Designing a minibinder against a Streptomyces lonarensis restriction endonuclease

The binder covered a surface formed by two helical stretches and the neighbouring loops of its target, a restriction endonuclease from Streptomyces lonarensis. Alanines, leucines and other nonpolar residues made up much of this patch, with charged side chains among them.

Target sequence: MSPTAFEEACAELLVRDGFLDVRRVGGSGDLAADVLARDGEGRRVVVQCKRYLSPVGSGHLQRFNGTAVPEHGADLAVMVGLSGFTAPARAFAARHGIALVGDEELARWAVGTPLRAVLARPPDGGG

Starting binder sequence: MRRRFSAKEQRRRVRLARLFFKAVFLGGGEDIPRAERREMYAGFFPPEISDEEYERRAARYERIIAAR

Co-folded model of the target and the binder:
Amino acid sequence: MSPTAFEEACAELLVRDGFLDVRRVGGSGDLAADVLARDGEGRRVVVQCKRYLSPVGSGHLQRFNGTAVPEHGADLAVMVGLSGFTAPARAFAARHGIALVGDEELARWAVGTPLRAVLARPPDGGG
Amino acid sequence: MRRRFSAKEQRRRVRLARLFFKAVFLGGGEDIPRAERREMYAGFFPPEISDEEYERRAARYERIIAAR
């Protein structure tokens, strides 16, 4: 499997959803970003993709938190974890405003649900 | 809801997508019939792309799966 194929898939999903200026940036400078994009309001979206067999731990979130805004100017920082995230990683992301696309979210995203809807909490009768 | 699928059908499609990602990106062992893989592509790719572009993108994933 190509080392960039997962990043390419995530970029394709962003393009499908109408994000603009979508491009892969992996390898250059290794600043913890794999895909850059802009939303319809011009806000910068920074995505890091983790293709691990195991859930992503909080250490990866800590590094991403340290680069997404200062290095890439993120208005929305997103981490995609092919096999999901540990509870500590989810807690860290919530505290620091990092959006997570775990295995369940990724599956919903892939079958047609736009990223914005995937990241919104499902309606649950209470809001 | 905006989807044209029942809740049951959406759960099936989500399960299929999880299997697809494992097969393509993690080297998982479960076989997914070709018809179901192409169904997944229909939700995955932008609906407005040309048939030629659709086939080009699908072929990339089919090569990855075939090489497993």
């Amino acid at each position: 499997m190509s080392p960039t194929a997962f990043e390419e898939a995530c970029a394709e999903l962003l393009v499908r959803d109408g994000f603009l200026d979508v491009r892969r940036v992996g390898g250059s400078g290794d600043l913890a970003a794999d895909v850059l994009a802009r939303d319809g309001e011009g806000r910068r979206v920074v995505v890091q993709c983790k293709r691990y067999l195991s859930p992503v731990g909080s250490g990866h979130l800590q590094r991403f938190n340290g680069t997404a805004v200062p290095e890439h100017g993120a208005d929305l920082a997103v981490m995609v974890g092919l096999s999901g995230f540990t509870a500590p990683a989810r807690a860290f992301a919530a505290r620091h405003g990092i959006a997570l696309v775990g295995d369940e979210e990724l599956a919903r995203w892939a079958v047609g649900t736009p990223l914005r809807a995937v990241l919104a909490r499902p309606p649950d009768g209470g809001g | 809801m905006r989807r044209r699928f029942s809740a049951k059908e959406q759960r099936r499609r989500v399960r299929l997508a999880r299997l697809f990602f494992k097969a393509v990106f993690l080297g998982g062992g479960e076989d997914i019939p070709r018809a179901e893989r192409r169904e997944m592509y229909a939700g995955f790719f932008p609906p407005e792309i040309s048939d030629e572009e659709y086939e080009r993108r699908a072929a990339r994933y089919e090569r990855i799966i075939a090489a497993r």

At the outset, the binder's first helix lay against target residues 103 to 111 and reached target Phe6, Arg51 and Leu82. Its second helix met target Ala9, Leu13, Arg16 and Ala110, and its third met target Met1 and Glu12. All structures and interface effects described here were computed, not measured. Each variant was made from, and compared with, the best design so far, called the parent.

1. With p.Tyr61Leu, computed binding went down sharply. In the parent, Tyr61 on the binder's third helix hydrogen-bonded to target Glu12, whereas the variant could not be placed reliably on the target. Leucine is shorter and has no hydroxyl, so losing that bond was a plausible cause. The parent was kept.

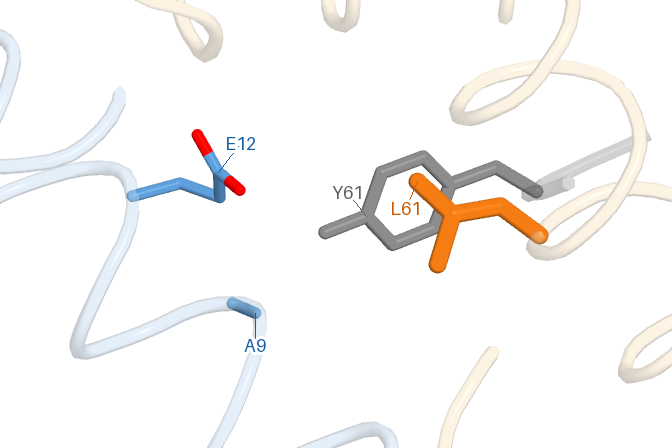
The p.Tyr61Leu site, with the old side chain in gray, the new one in orange, and target Ala9 and Glu12 in blue. The close-ups each come from a single predicted structure, whose polar contacts are dashed; a bond that most other predictions lack is treated as absent in the text.

2. The pair p.Ala17Phe/p.Arg60Asn came out far behind in the prediction and was dropped. Binder Ala17, in the first helix, had rested against target Ala107, and binder Arg60, in the third, had formed a salt bridge with target Glu12. No dependable complex emerged. Crowding by the new ring, loss of the positive charge, or both could have been responsible.

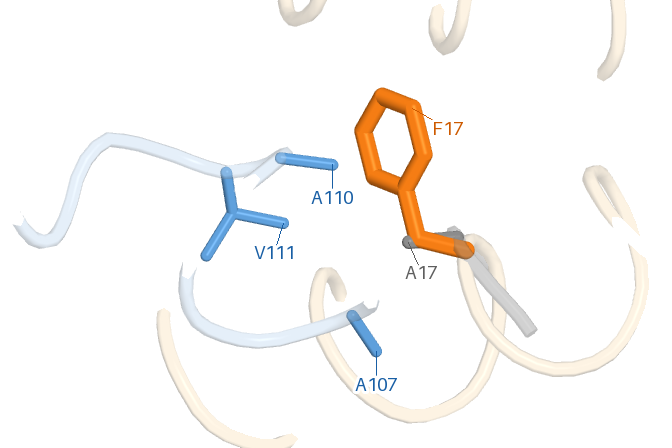
Close-up of p.Ala17Phe with target Ala107, Ala110 and Val111.

3. The mutation p.Ile49Leu left predicted affinity essentially unchanged. Neither side chain made a lasting contact with the target from this binder loop, consistent with a neutral exchange of similar residues. The parent stayed.

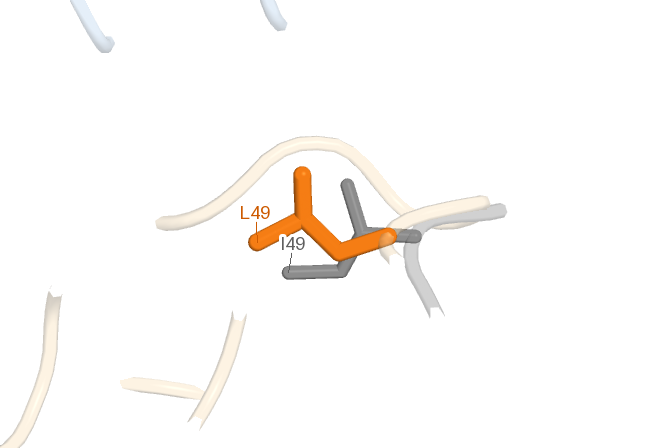
The p.Ile49Leu site, with no target residue near enough to draw.

4. Variant p.Gln10Met/p.Arg18Tyr underperformed in silico and was set aside. In the binder's first helix, Arg18 had formed salt bridges with target Asp103 and Glu104 and leaned on target Ala107; tyrosine only grazed Asp103 and Ala107. Binder Phe25 also lost contact with target Leu82. Since binder residue 10 was peripheral before and after, the lost charge pairing seemed the likelier cause, though it was not tested alone.

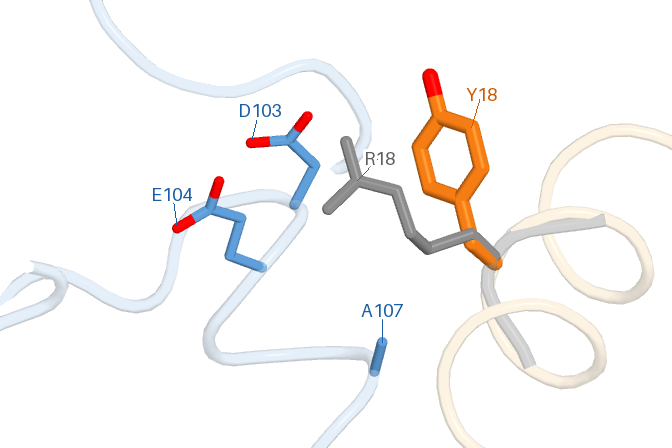
The mutation p.Arg18Tyr beside target Asp103, Glu104 and Ala107.

5. For p.Arg13Gly/p.Phe21Asn, predicted affinity fell steeply, and the parent remained. Binder Arg13 had lain against target Val111 and hydrogen-bonded to its backbone, while binder Phe21 had nestled against target Leu82, Leu106 and Ala110. The variant's placement was uncertain. Glycine may have loosened the first helix, and polar asparagine was probably a poor match for that nonpolar patch.

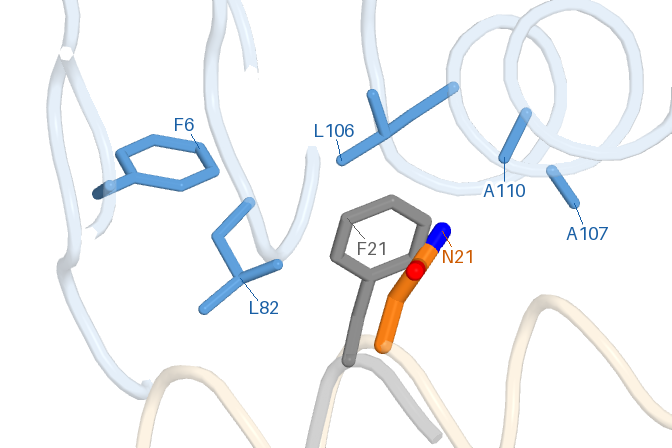
View of p.Phe21Asn with target Phe6, Leu82, Leu106, Ala107 and Ala110.

6. Together, p.Leu26Ile/p.Phe45Tyr were expected to hurt binding and were not kept. Binder residue 26, in the first helix, retained target Leu53 and Leu82 but lost target Arg51. In the binder's loop, Tyr45 settled against target Glu12, which phenylalanine had only brushed, and binder Arg57 gained a salt bridge to that glutamate. However, binder Phe44 lost its backbone hydrogen bond with target Ala110. The losses apparently outweighed the gains.

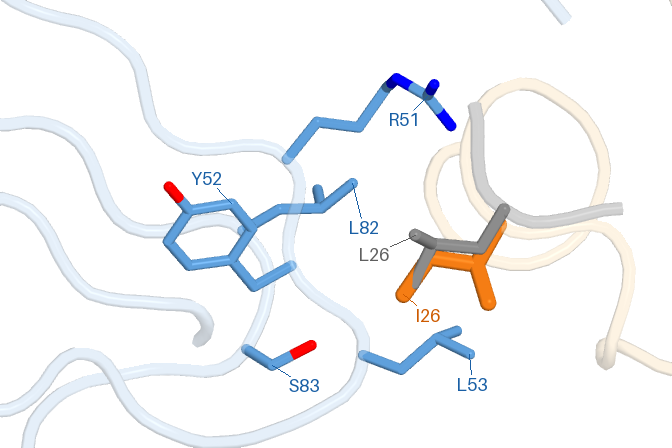
The p.Leu26Ile site with target Arg51, Tyr52, Leu53, Leu82 and Ser83.

7. Combining p.Phe25Tyr/p.Arg60Met sent computed binding far down, so the parent stood. Phe25, in the binder's first helix, had contacted target Ala5, Phe6, Ala9, Arg51 and Leu82, with a backbone hydrogen bond to Arg51. The variant gave no trustworthy arrangement. An added hydroxyl may have fitted this largely nonpolar site badly, and methionine could not replace the salt bridge to target Glu12.

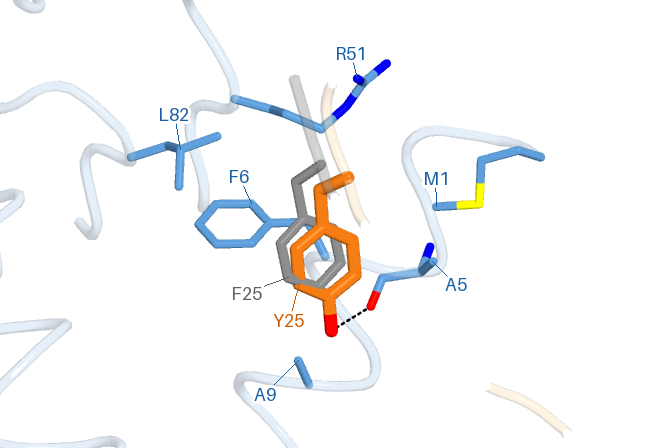
Close-up of p.Phe25Tyr with target Met1, Ala5, Phe6, Ala9, Arg51 and Leu82.

8. Variant p.Met40Leu/p.Ala42Lys came out ahead in the prediction and became the parent. Both mutations lay in the binder's second helix. Met40 had skimmed target Ala110, and Leu40 skimmed target Val111 as well; binder residue 42 had no persistent target contact in either form. These small differences did not explain the gain or show which mutation produced it.

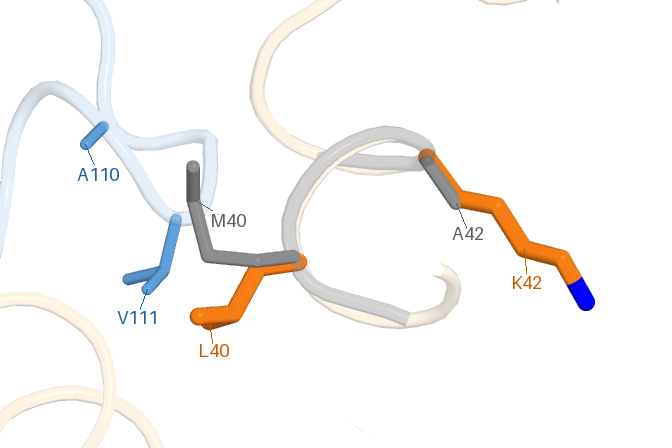
The mutations p.Met40Leu/p.Ala42Lys with target Ala110 and Val111.

9. After p.Leu40Thr, predicted affinity fell, and leucine was retained. Threonine kept the faint contact with target Ala110 but lost the one with target Val111. Binder position 40 therefore mattered despite its marginal contacts, perhaps because leucine is more hydrophobic and suits a helix better than beta-branched threonine.

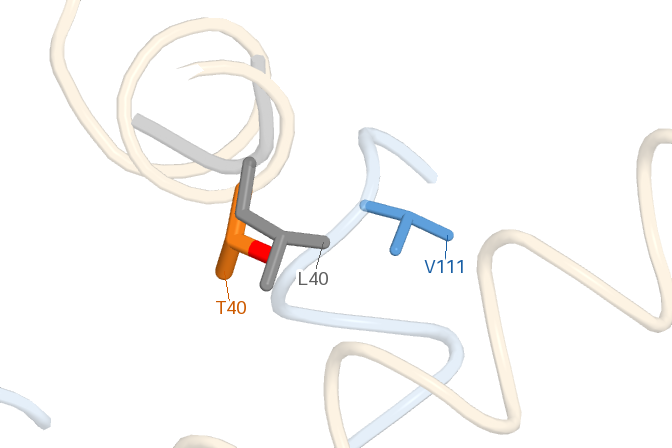
View of p.Leu40Thr beside target Val111.

10. The double mutant p.Phe20Met/p.Tyr54Phe outperformed the parent in silico and replaced it. Binder residues 20 and 54, in the first and third helices, made no sustained target contact before or after. Elsewhere, binder Phe44 gained contact with target Glu12. A shift in the binder's own packing was one possible reason, but neither mutation could be credited separately.

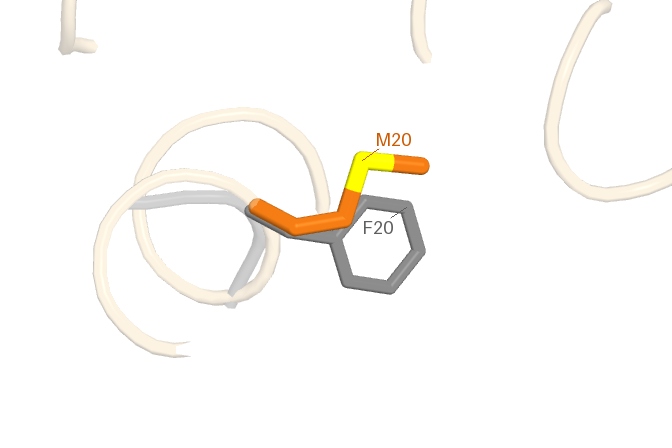
The p.Phe20Met site, with no target residue close enough to show.

11. Variant p.Arg13His/p.Val24Ala was expected to hurt binding greatly and was discarded. In the binder's first helix, Arg13 had hydrogen-bonded to the backbone of target Val111, while Val24 had only grazed target Met1. No reliable binding mode was found. Histidine may have lacked arginine's reach, in keeping with variant 5, although both variants carried a second mutation.

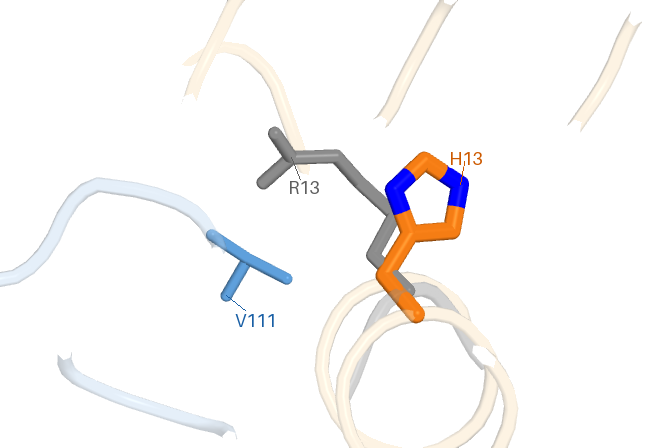
Close-up of p.Arg13His with target Val111.

12. With p.Phe25Tyr/p.Leu40Gln, the design finished far behind in the prediction, leaving the parent in place. Binder Phe25 had sat against target Met1, Ala5, Phe6, Ala9 and Arg51, and binder Leu40 near target Ala110 and Val111. The new contacts could not be assigned with confidence. Both mutations added polarity beside mostly nonpolar surfaces, echoing variants 7 and 9, and either might have contributed.

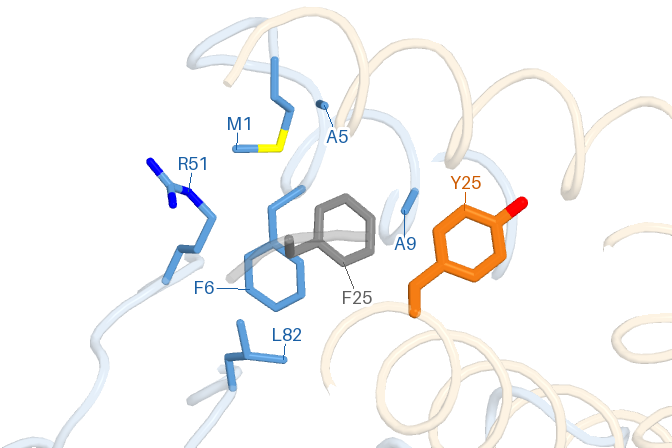
The p.Phe25Tyr site, overlaid on the parent's pose, with target Met1, Ala5, Phe6, Ala9, Arg51 and Leu82.

13. The pair p.Phe21Gln/p.Leu40Tyr underperformed severely in silico and was not carried forward. Binder Phe21 had contacted target Phe6, Leu82, Leu106 and Ala110, but the variant had no well-defined position on the target. As in variant 5, a polar amide probably suited this patch poorly, though the bulky tyrosine at binder position 40 could also have interfered.

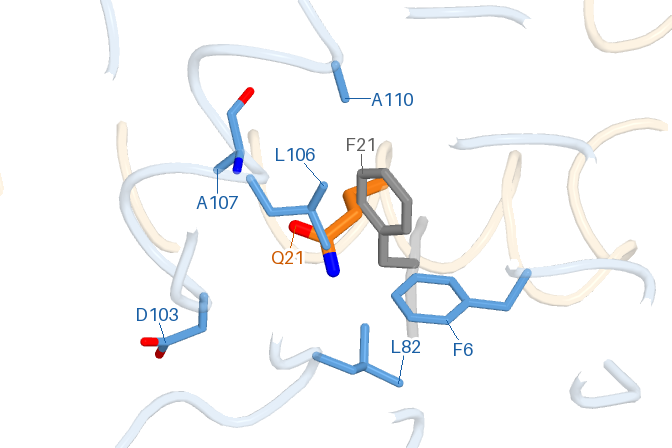
View of p.Phe21Gln with target Phe6, Leu82, Asp103, Leu106, Ala107 and Ala110.

14. With p.Phe21Leu, computed binding went up, giving a new parent. Leucine kept target Leu106, gave up target Phe6, Leu82 and Ala110, and gained target Ala107, which binder Val14 now also contacted. The smaller, still nonpolar side chain may have let the first helix seat more comfortably. Fit seemed to matter more here than the breadth of contact.

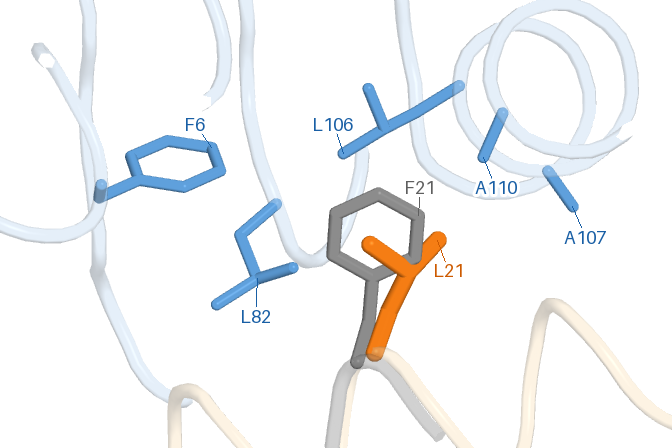
The mutation p.Phe21Leu with target Phe6, Leu82, Leu106, Ala107 and Ala110.

15. For p.Phe25Val/p.Phe44Tyr, predicted affinity fell a long way, and the parent was retained. Binder Phe25 had covered the site around target Phe6. Binder Phe44, in the second helix, had pressed against target Ala9, Glu12, Leu13 and Ala110. The variant's docking was unreliable. Valine may have left the first site underfilled, or tyrosine's hydroxyl may have disturbed the second.

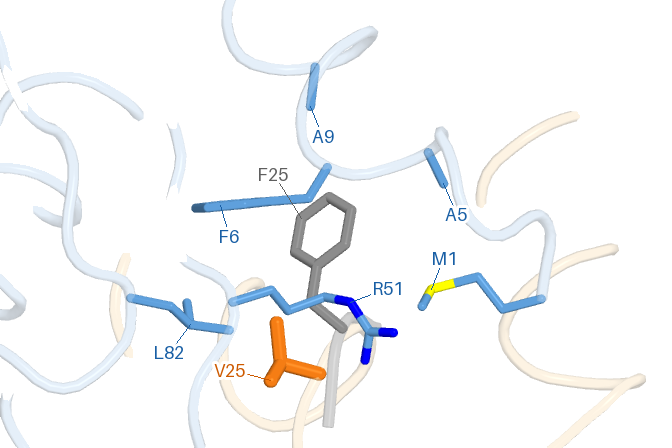
The p.Phe25Val site, overlaid on the parent's pose, with target Met1, Ala5, Phe6, Ala9, Arg51 and Leu82.

16. Variant p.Leu21Phe/p.Phe45Asn came out far behind in the prediction and was dropped. Binder Leu21 had rested on target Leu106 and Ala107, and binder Phe45 had merely brushed target Arg16. No convincing complex formed. Restoring Phe21 undid the gain of variant 14, but earlier parents had docked with it, which implicated Asn45. Perhaps the ring of Phe45 had supported the binder's loop.

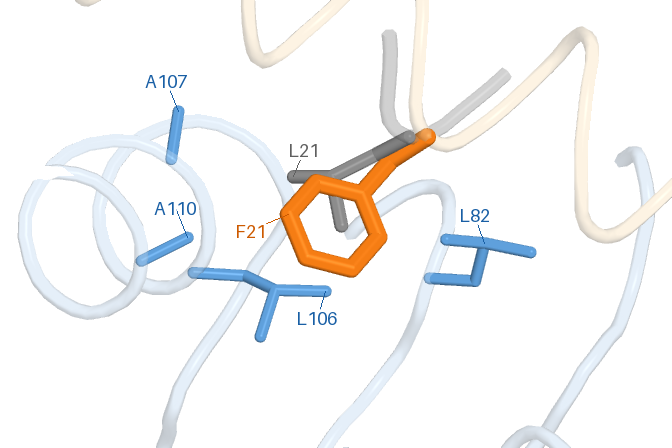
Close-up of p.Leu21Phe with target Leu82, Leu106, Ala107 and Ala110.

The best design overall was variant 14, carrying p.Phe20Met/p.Phe21Leu/p.Met40Leu/p.Ala42Lys/p.Tyr54Phe. It far outperformed the starting design in silico, and its interface was predicted with confidence.

Final binder sequence: MRRRFSAKEQRRRVRLARLMLKAVFLGGGEDIPRAERRELYKGFFPPEISDEEFERRAARYERIIAAR

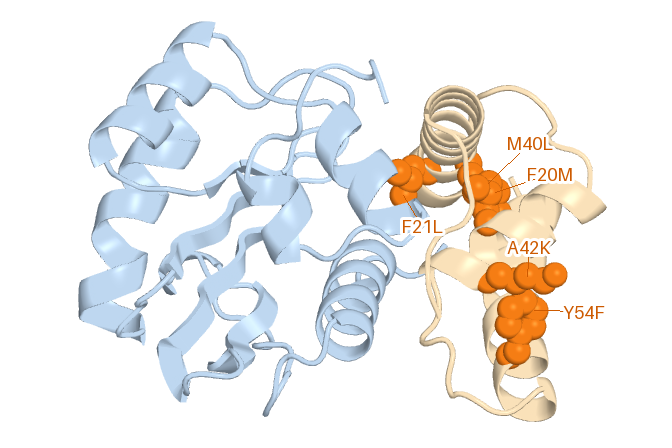
The whole final complex, with the target in pale blue, the binder in pale orange, and side chains that differ from the start as orange spheres.

Against this target, the predictions favored a nonpolar centre: binder Leu21 on target Leu106 and Ala107, binder Phe25 around target Phe6, binder Leu26 on target Leu53 and Leu82, and binder Phe44 on target Ala9, Leu13 and Ala110. Binder Val14 and the small Ala17 also rested on target Ala107. Around this centre, the best design kept long polar side chains, with binder Arg13 reaching the backbone of target Val111, binder Arg18 pairing with target Asp103, binder Arg60 with target Glu8 and Glu12, and binder Tyr61 hydrogen-bonding to target Glu12.

Single mutations gave the clearest predicted preferences in the binder: leucine over phenylalanine at 21, leucine over threonine at 40, and tyrosine over leucine at 61. More tentatively, since the evidence came from pairs, the predictions favored keeping Phe25, Phe44, Phe45 and the arginines at 13, 18 and 60, and avoiding bulk at 17 and polar amides at 21.